# Stepwise redesign of a nanobody against a bacterial nucleotidyltransferase

The target is a nucleotidyltransferase from Bacillota, and the binder is a nanobody; residues in both are numbered sequentially along the chains shown, not by an antibody scheme.

Target sequence: MDNREISERINRFVESVIPEYNPEKIVLYGSYAKGTNNENSDIDIAIIVDEVKGSFLEKEARLYKIRRNIDSNIEPILIEKNSDRSGFLNHILSYGQILFSR

Starting binder, the first reference: QVQLQESGGGLVQAGGSLRLSCAAAGRTSDIYSMGWFRQAPGKEREFVGTMNWRDGITYYADSVKGRFIISRDNAKNTVYLQMNSLKPEDTAVYYCAARAPGEGPYVIDFYWGQGTQVTVSS

The two are predicted to dock like this:
């Protein structure tokens, strides 16, 4: 599977997420963003929202259902932009690739 | 490089209809999707709807489902937004958007049109 096919699957995932989550940003991070990926690497994608309405666990689990029909290597995480206590969001934004920004 | 040109905006009474068009030019062979966002005065730009270019599957914001319909002309790289049963709260600048591969692995570029005003009067 070449880079073009992977990029197309990433785009399909992003398109599916936008209407359901109304994200501020969606960011590719990890090995795929760094260019150190291999055939066994996860495709790490952060979905950054203003706030999660309802159950955070259910909203995060829904992302795994969405990826199931697209690419099982996609590893999504859901982040509320104002709840970045560990600095993880700031870290991935320092090198990550913006896939969507509102 | 993709250039987007919207047309079809205007003033319409509540309950009326308008059809917006957006034509893509430039390097259009690899477009992933085309669609629409809107921005009302004092509000953030919000998603309206999009169409995946390979398979034609559409997605809509809840606020417009059943009233707005995205369609396309495959030969012209043109996406349309049919807006029916318009309400005053649909008043906004409507922006065409396109997503396409950029330079480098896994890069996705966003392209925006300049916007077209839709005003729905009561």
């Amino acid at each position: 599977m070449d880079n073009r096919e992977i990029s197309e699957r990433i785009n399909r995932f992003v398109e599916s997420v936008i209407p359901e989550y109304n994200p501020e940003k969606i960011v590719l991070y990890g090995s795929y963003a760094k260019g150190t990926n291999n055939e066994n690497s996860d495709i790490d994608i952060a979905i950054i929202v203003d706030e999660v309405k309802g159950s955070f666990l259910e909203k995060e689990a829904r992302l795994y259902k969405i990826r199931r029909n697209i690419d099982s290597n996609i590893e999504p995480i859901l982040i509320e932009k104002n709840s970045d206590r560990s600095g993880f969001l700031n870290h991935i934004l320092s090198y990550g690739q913006i896939l969507f920004s509102r | 490089q993709v250039q987007l040109q919207e047309s079809g905006g205007g003033l319409v009474q509540a309950g009326g209809s308008l059809r917006l068009s957006c034509a893509a030019a430039g390097r259009t062979s690899d477009i992933y999707s085309m669609g629409w966002f809107r921005q009302a005065p004092g509000k953030e730009r919000e998603f309206v709807g999009t169409m995946n270019w390979r398979d034609g599957i559409t997605y809509y914001a809840d606020s417009v489902k059943g009233r707005f319909i995205i369609s396309r002309d495959n030969a012209k790289n043109t996406v349309y937004l049919q807006m029916n049963s318009l309400k005053p709260e649909d008043t906004a600048v409507y922006y065409c958007a396109a997503r396409a591969p950029g330079e480098g692995p896994y890069v996705i570029d966003f392209y925006w049109g300049q916007g077209t005003q839709v005003t729905v009067s009561s």

The structures are models, and every stated effect on binding is a computed judgement based on how a structure prediction model scored the interface, not a measurement.

## 1. D30N + S33H + P105L

This candidate combined two edits in CDR1 with one in CDR3, and it was predicted to weaken binding greatly, so the starting design remained the reference. There, the binder's Ser33 hydrogen-bonded to the target's Glu15 and packed against it. Asp30 had no steady partner, and Pro105 made only slight contact with the target's Asn3 and Gln97. The candidate gave no dependable modelled complex, so its new contacts cannot be read. Histidine is much bulkier than serine and may have crowded the site near Glu15, but the three edits were not separated.

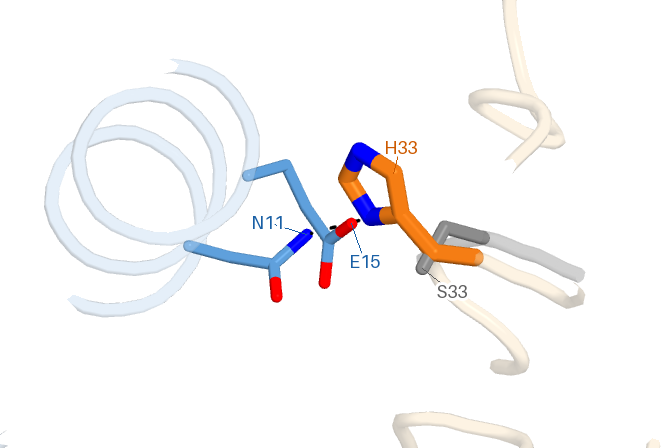
Close-up of S33H, with the old side chain in gray, the new one in orange and the target's Asn11 and Glu15 in blue. Dashes in these pictures mark polar contacts in a single prediction; a bond that most other predictions lack is treated as absent in the text.

## 2. V107Q

This single CDR3 edit was predicted to strengthen binding, and the candidate became the new reference. The binder's Val107 had packed against the target's Gln97. With glutamine in place, the binder's backbone at 107 formed a hydrogen bond to Gln97 instead, while Ser33 lost its packing on the target's Glu15. The new bond does not involve the glutamine side chain, so the contacts explain the gain only in part. Glutamine's polarity may suit this polar neighbor better than valine's.

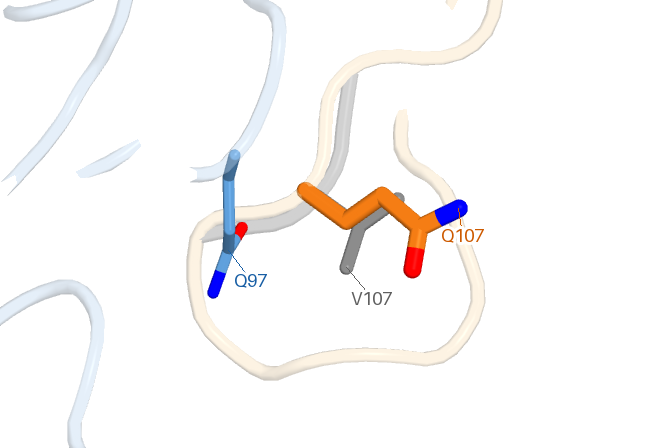
Close-up of V107Q beside the target's Gln97.

## 3. D30R + Y32D + P101L

Two CDR1 edits and one CDR3 edit made up this candidate, which was predicted to weaken binding severely and was not carried forward. In the reference, the binder's Asp30 formed a salt bridge with the target's Arg4. Tyr32 hydrogen-bonded to Ser7 and packed on Ser7, Glu8 and Asn11, all on the target, while Pro101 lightly contacted Arg4. No reliable complex was modelled for the candidate. Charge offers a likely reason: arginine at 30 would face the target's Arg4, and aspartate at 32 would sit near its Glu8, pairing like with like both times. The share of each edit is unknown.

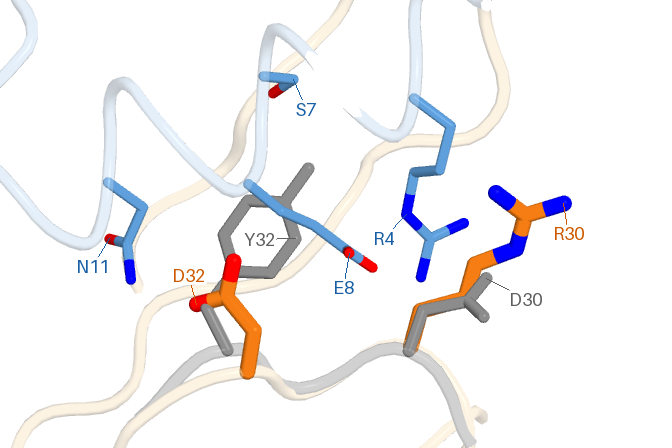
Close-up of Y32D and D30R, laid onto the earlier design's pose, with the target's Arg4, Ser7, Glu8 and Asn11.

## 4. Y106F

Removing one hydroxyl group in CDR3 was predicted to leave binding essentially unchanged, and the reference stayed as it was. The binder's Tyr106 had hydrogen-bonded to the target's Asn3 and Asn37 and packed on Asn3, Ile6 and Tyr32. Phenylalanine gave up both hydrogen bonds but kept that packing and added contacts with the target's Leu28 and Asn37. The extra packing may have offset the lost polar contacts.

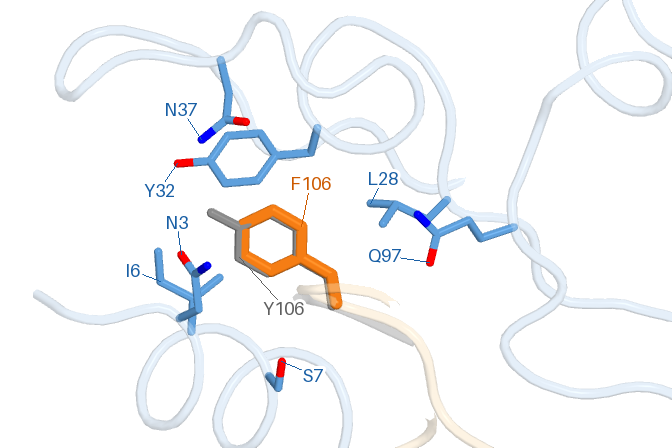
Close-up of Y106F with the target's Asn3, Ile6, Ser7, Leu28, Tyr32, Asn37 and Gln97.

## 5. S33T + Y106F + I108L

One CDR1 edit joined two in CDR3, and together they were predicted to strengthen binding; this candidate became the reference. The binder's Ser33 had hydrogen-bonded to the target's Glu15. Threonine kept that bond, added one to Asn11 and packed on Glu15, perhaps because it retains the hydroxyl and brings an extra methyl group. Phe106 packed on the target's Ile6 and Tyr32 without the tyrosine's hydrogen bonds. Leu108 kept the packing of Ile108 on Ile10, Asn11 and Leu99. Since Y106F alone had made no difference, S33T, I108L or the combination may account for the gain.

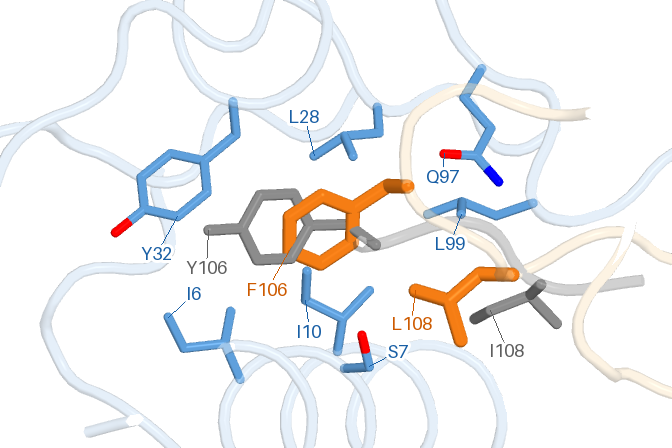
Close-up of Y106F and I108L with the target's Ile6, Ser7, Ile10, Leu28, Tyr32, Gln97 and Leu99.

## 6. D30E + I57A + R99K

With edits in all three CDRs, this candidate was predicted to weaken binding by a wide margin, leaving the reference in place. Glu30 lost the salt bridge that the binder's Asp30 had made with the target's Arg4, although the charge was conserved. Lys99 kept a hydrogen bond to the target's Asn11 but lost Arg99's packing on Val14. Residue 57 made slight contact with the target's Arg12 both before and after. The change in side-chain length at 30 may have mattered, but these modest losses do not fully explain so large a drop.

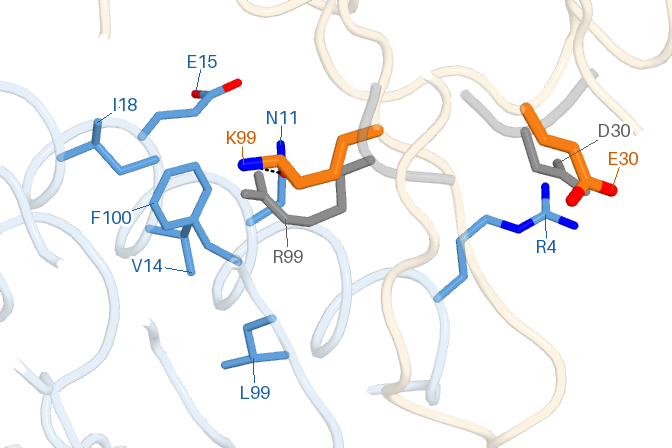
Close-up of R99K and D30E with the target's Arg4, Asn11, Val14, Glu15, Ile18, Leu99 and Phe100.

## 7. Q107V

This CDR3 edit restored the starting residue at 107, now alongside Thr33, Phe106 and Leu108. It was predicted to weaken binding greatly, so Gln107 stayed in the reference. The binder's Gln107 had made only slight contact with the target's Gln97, and the candidate gave no trustworthy complex. The contacts do not explain the size of the loss. Losing a polar side chain next to Gln97 may have contributed.

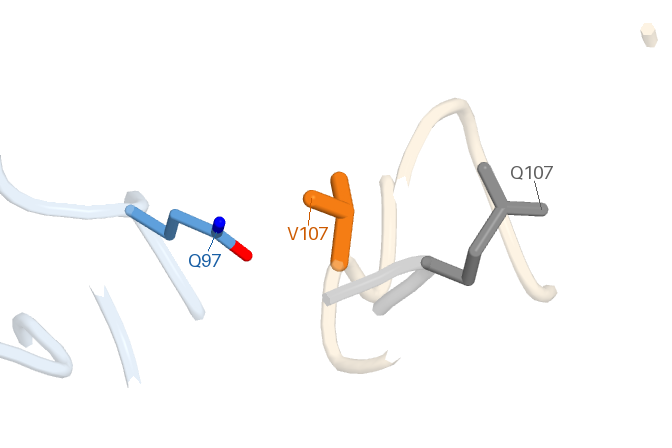
Close-up of Q107V beside the target's Gln97.

## 8. Y32G

Stripping the side chain from this CDR1 position was predicted to weaken binding greatly, and the reference kept its tyrosine. The binder's Tyr32 had packed on the target's Arg4, Ser7, Glu8 and Asn11; Gly32 had no steady contact. Losses spread further, with Thr33 giving up its hydrogen bond to the target's Asn11 and Asp55 its salt bridge with Arg12. Because this edit stood alone, the drop can be assigned to it. The likely cause is the missing aromatic ring, which glycine cannot replace.

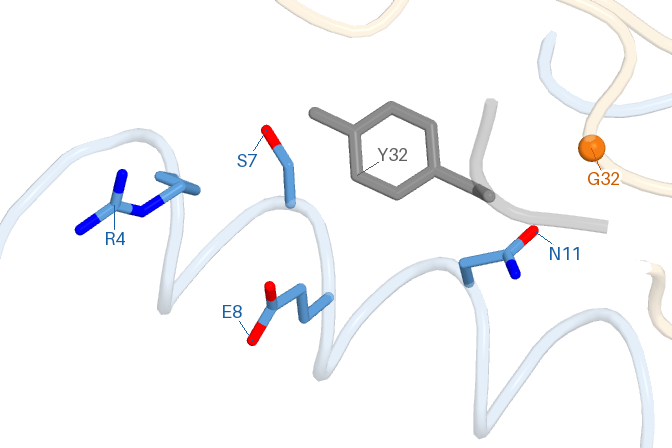
Close-up of Y32G with the target's Arg4, Ser7, Glu8 and Asn11.

## 9. F110Q

Replacing an aromatic residue late in CDR3 with a polar one was predicted to strengthen binding, and the candidate became the reference. The binder's Phe110 had packed on the target's Leu99 and Phe100. Gln110 lost the contact with Leu99 but still packed on Phe100, and its side chain formed a hydrogen bond to the backbone of Ser101. That new polar contact plausibly outweighed the lost hydrophobic one.

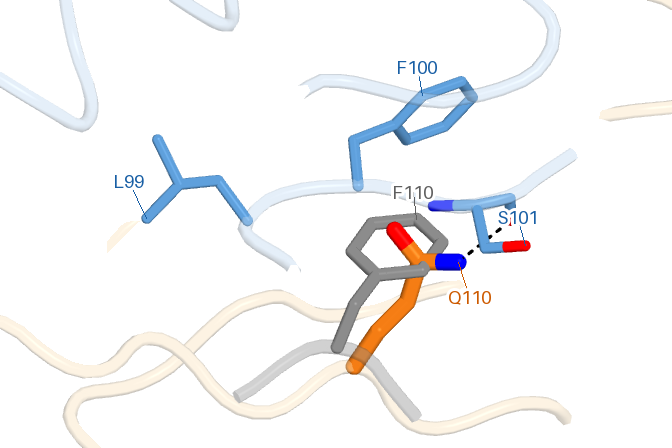
Close-up of F110Q with the target's Leu99, Phe100 and Ser101.

## 10. D55T + Q107I + L108S

This candidate, with one CDR2 edit and two in CDR3, was predicted to weaken binding greatly and was set aside. Thr55 lost the salt bridge between the binder's Asp55 and the target's Arg12, as expected for an uncharged residue. Ile107 packed on the target's Gln97 but lost the backbone hydrogen bond to it. Ser108 exchanged packing on Asn11 and Leu99 for a hydrogen bond to Leu99's backbone. Tyr32 also lost its contacts with the target's Ser7 and Glu8. Some new contacts appeared, including Phe106 packing on Leu28, without rescuing the prediction. The edits cannot be ranked.

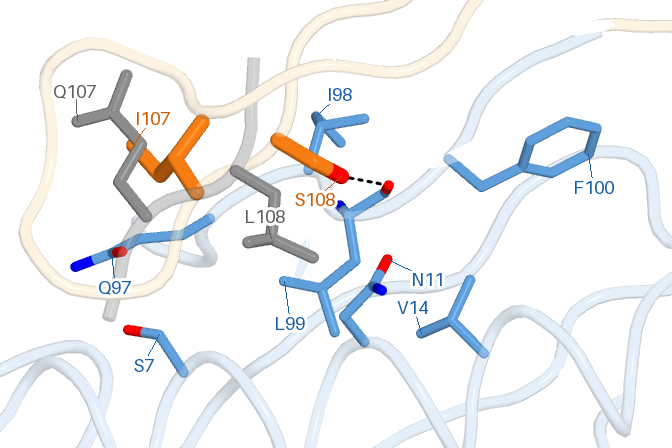
Close-up of L108S and Q107I with the target's Ser7, Asn11, Val14, Gln97, Ile98, Leu99 and Phe100.

## 11. Y32S + F106Y + Q107V

These edits, one in CDR1 and two in CDR3, were together predicted to weaken binding sharply, and the reference did not change. Ser32 kept only a slight contact with the target's Asn11, losing the tyrosine's hydrogen bond to Ser7 and its packing on Ser7 and Glu8. Tyr106 regained hydrogen bonds to the target's Asn3 and Asn37, while Val107 packed on Gln97 but lost the backbone bond. The binder's Asn52 also lost its contacts with Glu15. Serine's small size is a likely contributor, in line with the earlier glycine result, though three edits were mixed here.

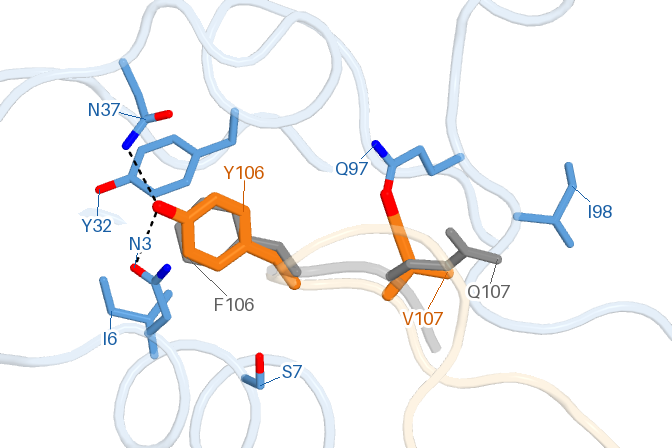
Close-up of F106Y and Q107V with the target's Asn3, Ile6, Ser7, Tyr32, Asn37, Gln97 and Ile98.

## 12. T33V + Y59N + Q107F

Edited once in each CDR, this candidate was predicted to weaken binding greatly, so it went no further. Val33 still packed on the target's Glu15 but, having no hydroxyl, lost Thr33's hydrogen bonds to Asn11 and Glu15. Asn59 kept only the packing on Pro19, where the binder's Tyr59 had also packed on Glu15 and Ser16 and hydrogen-bonded to Ser16. Phe107 lost the backbone bond to Gln97. A new salt bridge from the binder's Glu44 to the target's Lys81 did not compensate, and the separate effects remain unresolved.

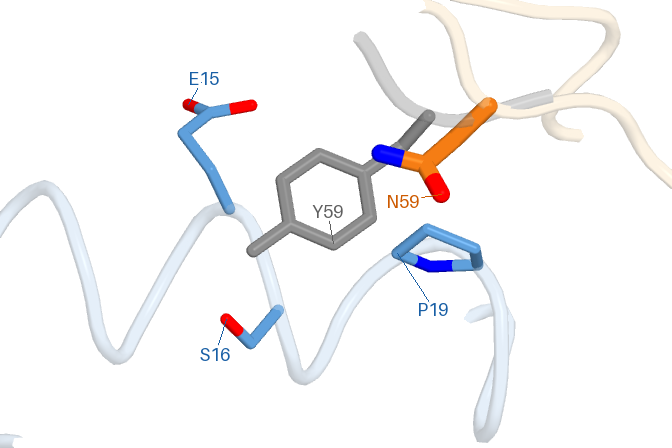
Close-up of Y59N with the target's Glu15, Ser16 and Pro19.

## 13. R54S + D55R + L108P

Two neighboring CDR2 edits and one in CDR3 were predicted to weaken binding greatly, and the reference held. Ser54 lost the salt bridge between the binder's Arg54 and the target's Glu8. Arg55 replaced an attraction to the target's Arg12 with a pairing of like charges, a probable source of trouble. Pro108 still packed on Leu99 but no longer on Asn11. Tyr32 lost contacts with the target's Ser7 and Glu8 as well. How much each edit cost is unclear.

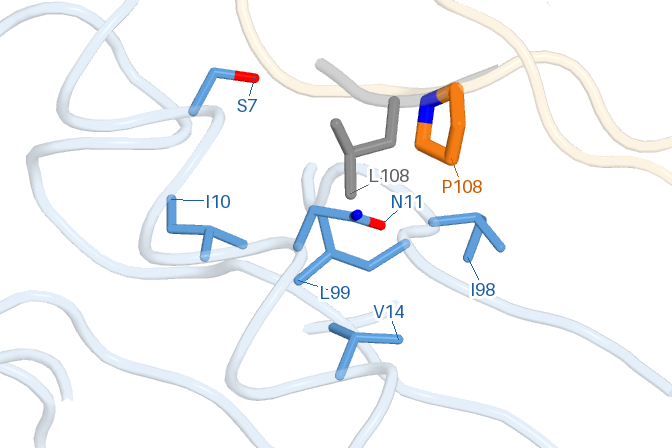
Close-up of L108P with the target's Ser7, Ile10, Asn11, Val14, Ile98 and Leu99.

## 14. N52E

This charge-adding edit in CDR2 was predicted to make no real difference to binding, and the reference kept its asparagine. The binder's Asn52 had hydrogen-bonded to the target's Glu15 and packed on it; Glu52 turned to Arg12 instead, forming a salt bridge. Nearby, Thr50 and Arg99 picked up polar contacts with Glu15, but Arg99 lost its hydrogen bond to Asn11 and its packing on Val14. Gains and losses may simply have balanced.

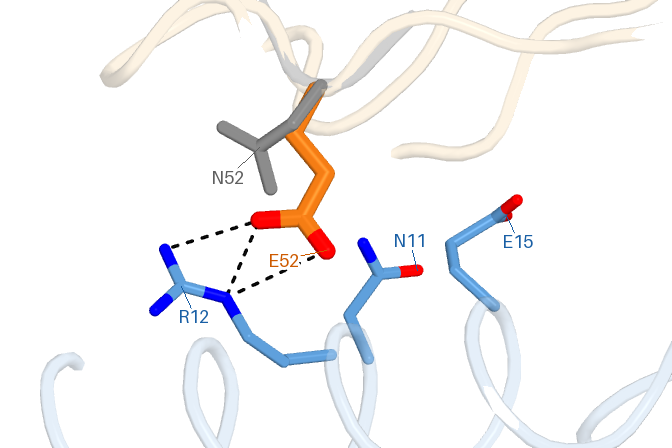
Close-up of N52E with the target's Asn11, Arg12 and Glu15.

## 15. Y32R + R99T + F106Y

This candidate, edited in CDR1 and twice in CDR3, was predicted to weaken binding greatly, and it was dropped. In the reference, the binder's Tyr32 contacted the target's Ser7, Glu8 and Asn11, Arg99 hydrogen-bonded to Asn11 and packed on Val14, and Phe106 packed on Asn3, Ile6, Tyr32 and Asn37. No dependable complex was modelled, so no replacement contacts can be described. Loss of the aromatic ring at 32 is a reasonable suspect, but the edits were not tested apart.

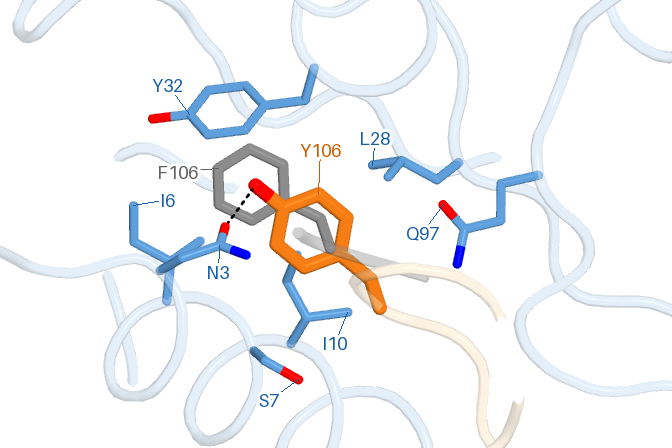
Close-up of F106Y with the target's Asn3, Ile6, Ser7, Ile10, Leu28, Tyr32 and Gln97.

## 16. W53L + R99W + Q107V

One CDR2 edit and two CDR3 edits were together predicted to strengthen binding, and this candidate became the reference. Residue 53 had no steady target contact before or after. The binder's Arg99 had hydrogen-bonded to Asn11 and packed on Val14; Trp99 instead packed on the target's Ile18 and Phe100, and its side chain hydrogen-bonded to Leu99's backbone. Val107 made backbone hydrogen bonds to Ser7 and Gln97 and packed on Ser7 and Leu28. Phe106 lost packing on Asn3 and Ile6 but gained it on Gln97. Tryptophan's large aromatic surface suits a hydrophobic patch, which may explain part of the gain, though R99W was never tried alone.

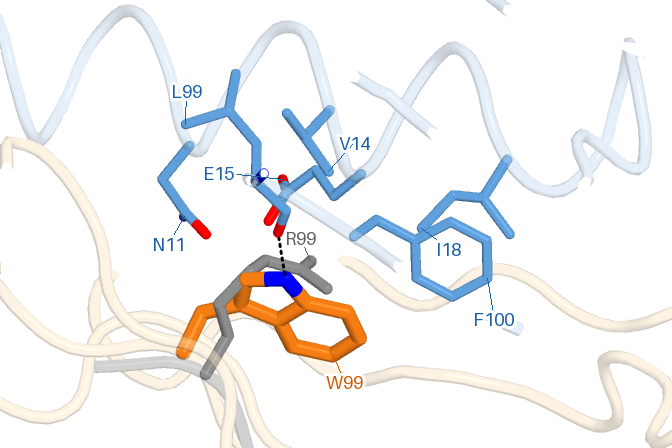
Close-up of R99W with the target's Asn11, Val14, Glu15, Ile18, Leu99 and Phe100.

## Final design

The last candidate was the best overall, with predicted binding much stronger than the starting design's. It carries S33T, W53L, R99W, Y106F, I108L and F110Q; position 107 is valine again, as at the start.

Final binder: QVQLQESGGGLVQAGGSLRLSCAAAGRTSDIYTMGWFRQAPGKEREFVGTMNLRDGITYYADSVKGRFIISRDNAKNTVYLQMNSLKPEDTAVYYCAAWAPGEGPFVLDQYWGQGTQVTVSS

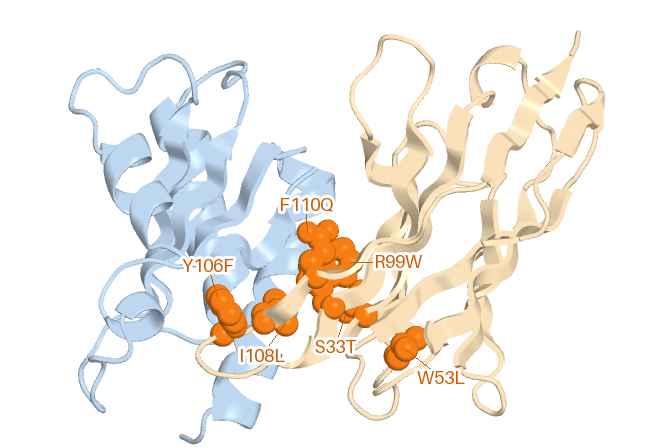
The whole final complex, with the target in pale blue, the binder in pale orange and the side chains that differ from the start as orange spheres.

## What this target wants from a binder

The predictions favor a binder that covers the target's helical surface from Arg4 to Pro19 and its strand from Gln97 to Ser101. The clearest requirement is an aromatic residue at binder position 32: glycine alone was predicted to be very costly, and serine, aspartate and arginine appeared only in candidates that fared badly. At 33, a small hydroxyl-bearing residue looks best, with threonine part of a predicted gain, while histidine and valine came only in losing combinations.

Charge should complement the target. Acidic residues at 30 and 55 can pair with Arg4 and Arg12, and Arg54 can pair with Glu8. Reversing or removing these charges is best avoided, though every such test included other edits. At 30, even glutamate lost the salt bridge. Tyr59 appears worth keeping on similarly mixed evidence, while 52 tolerated asparagine or glutamate.

Along the strand, glutamine at 110 is favored on its own evidence, since its side chain can reach Ser101's backbone. Tryptophan at 99 and leucine at 108 belong to improved combinations; lysine or threonine at 99, and serine or proline at 108, do not. Position 106 accepts tyrosine or phenylalanine. Position 107 depends on its surroundings: glutamine beat valine in two direct comparisons, yet valine returned successfully alongside Trp99 and Leu53. It should be retested whenever its neighbors change.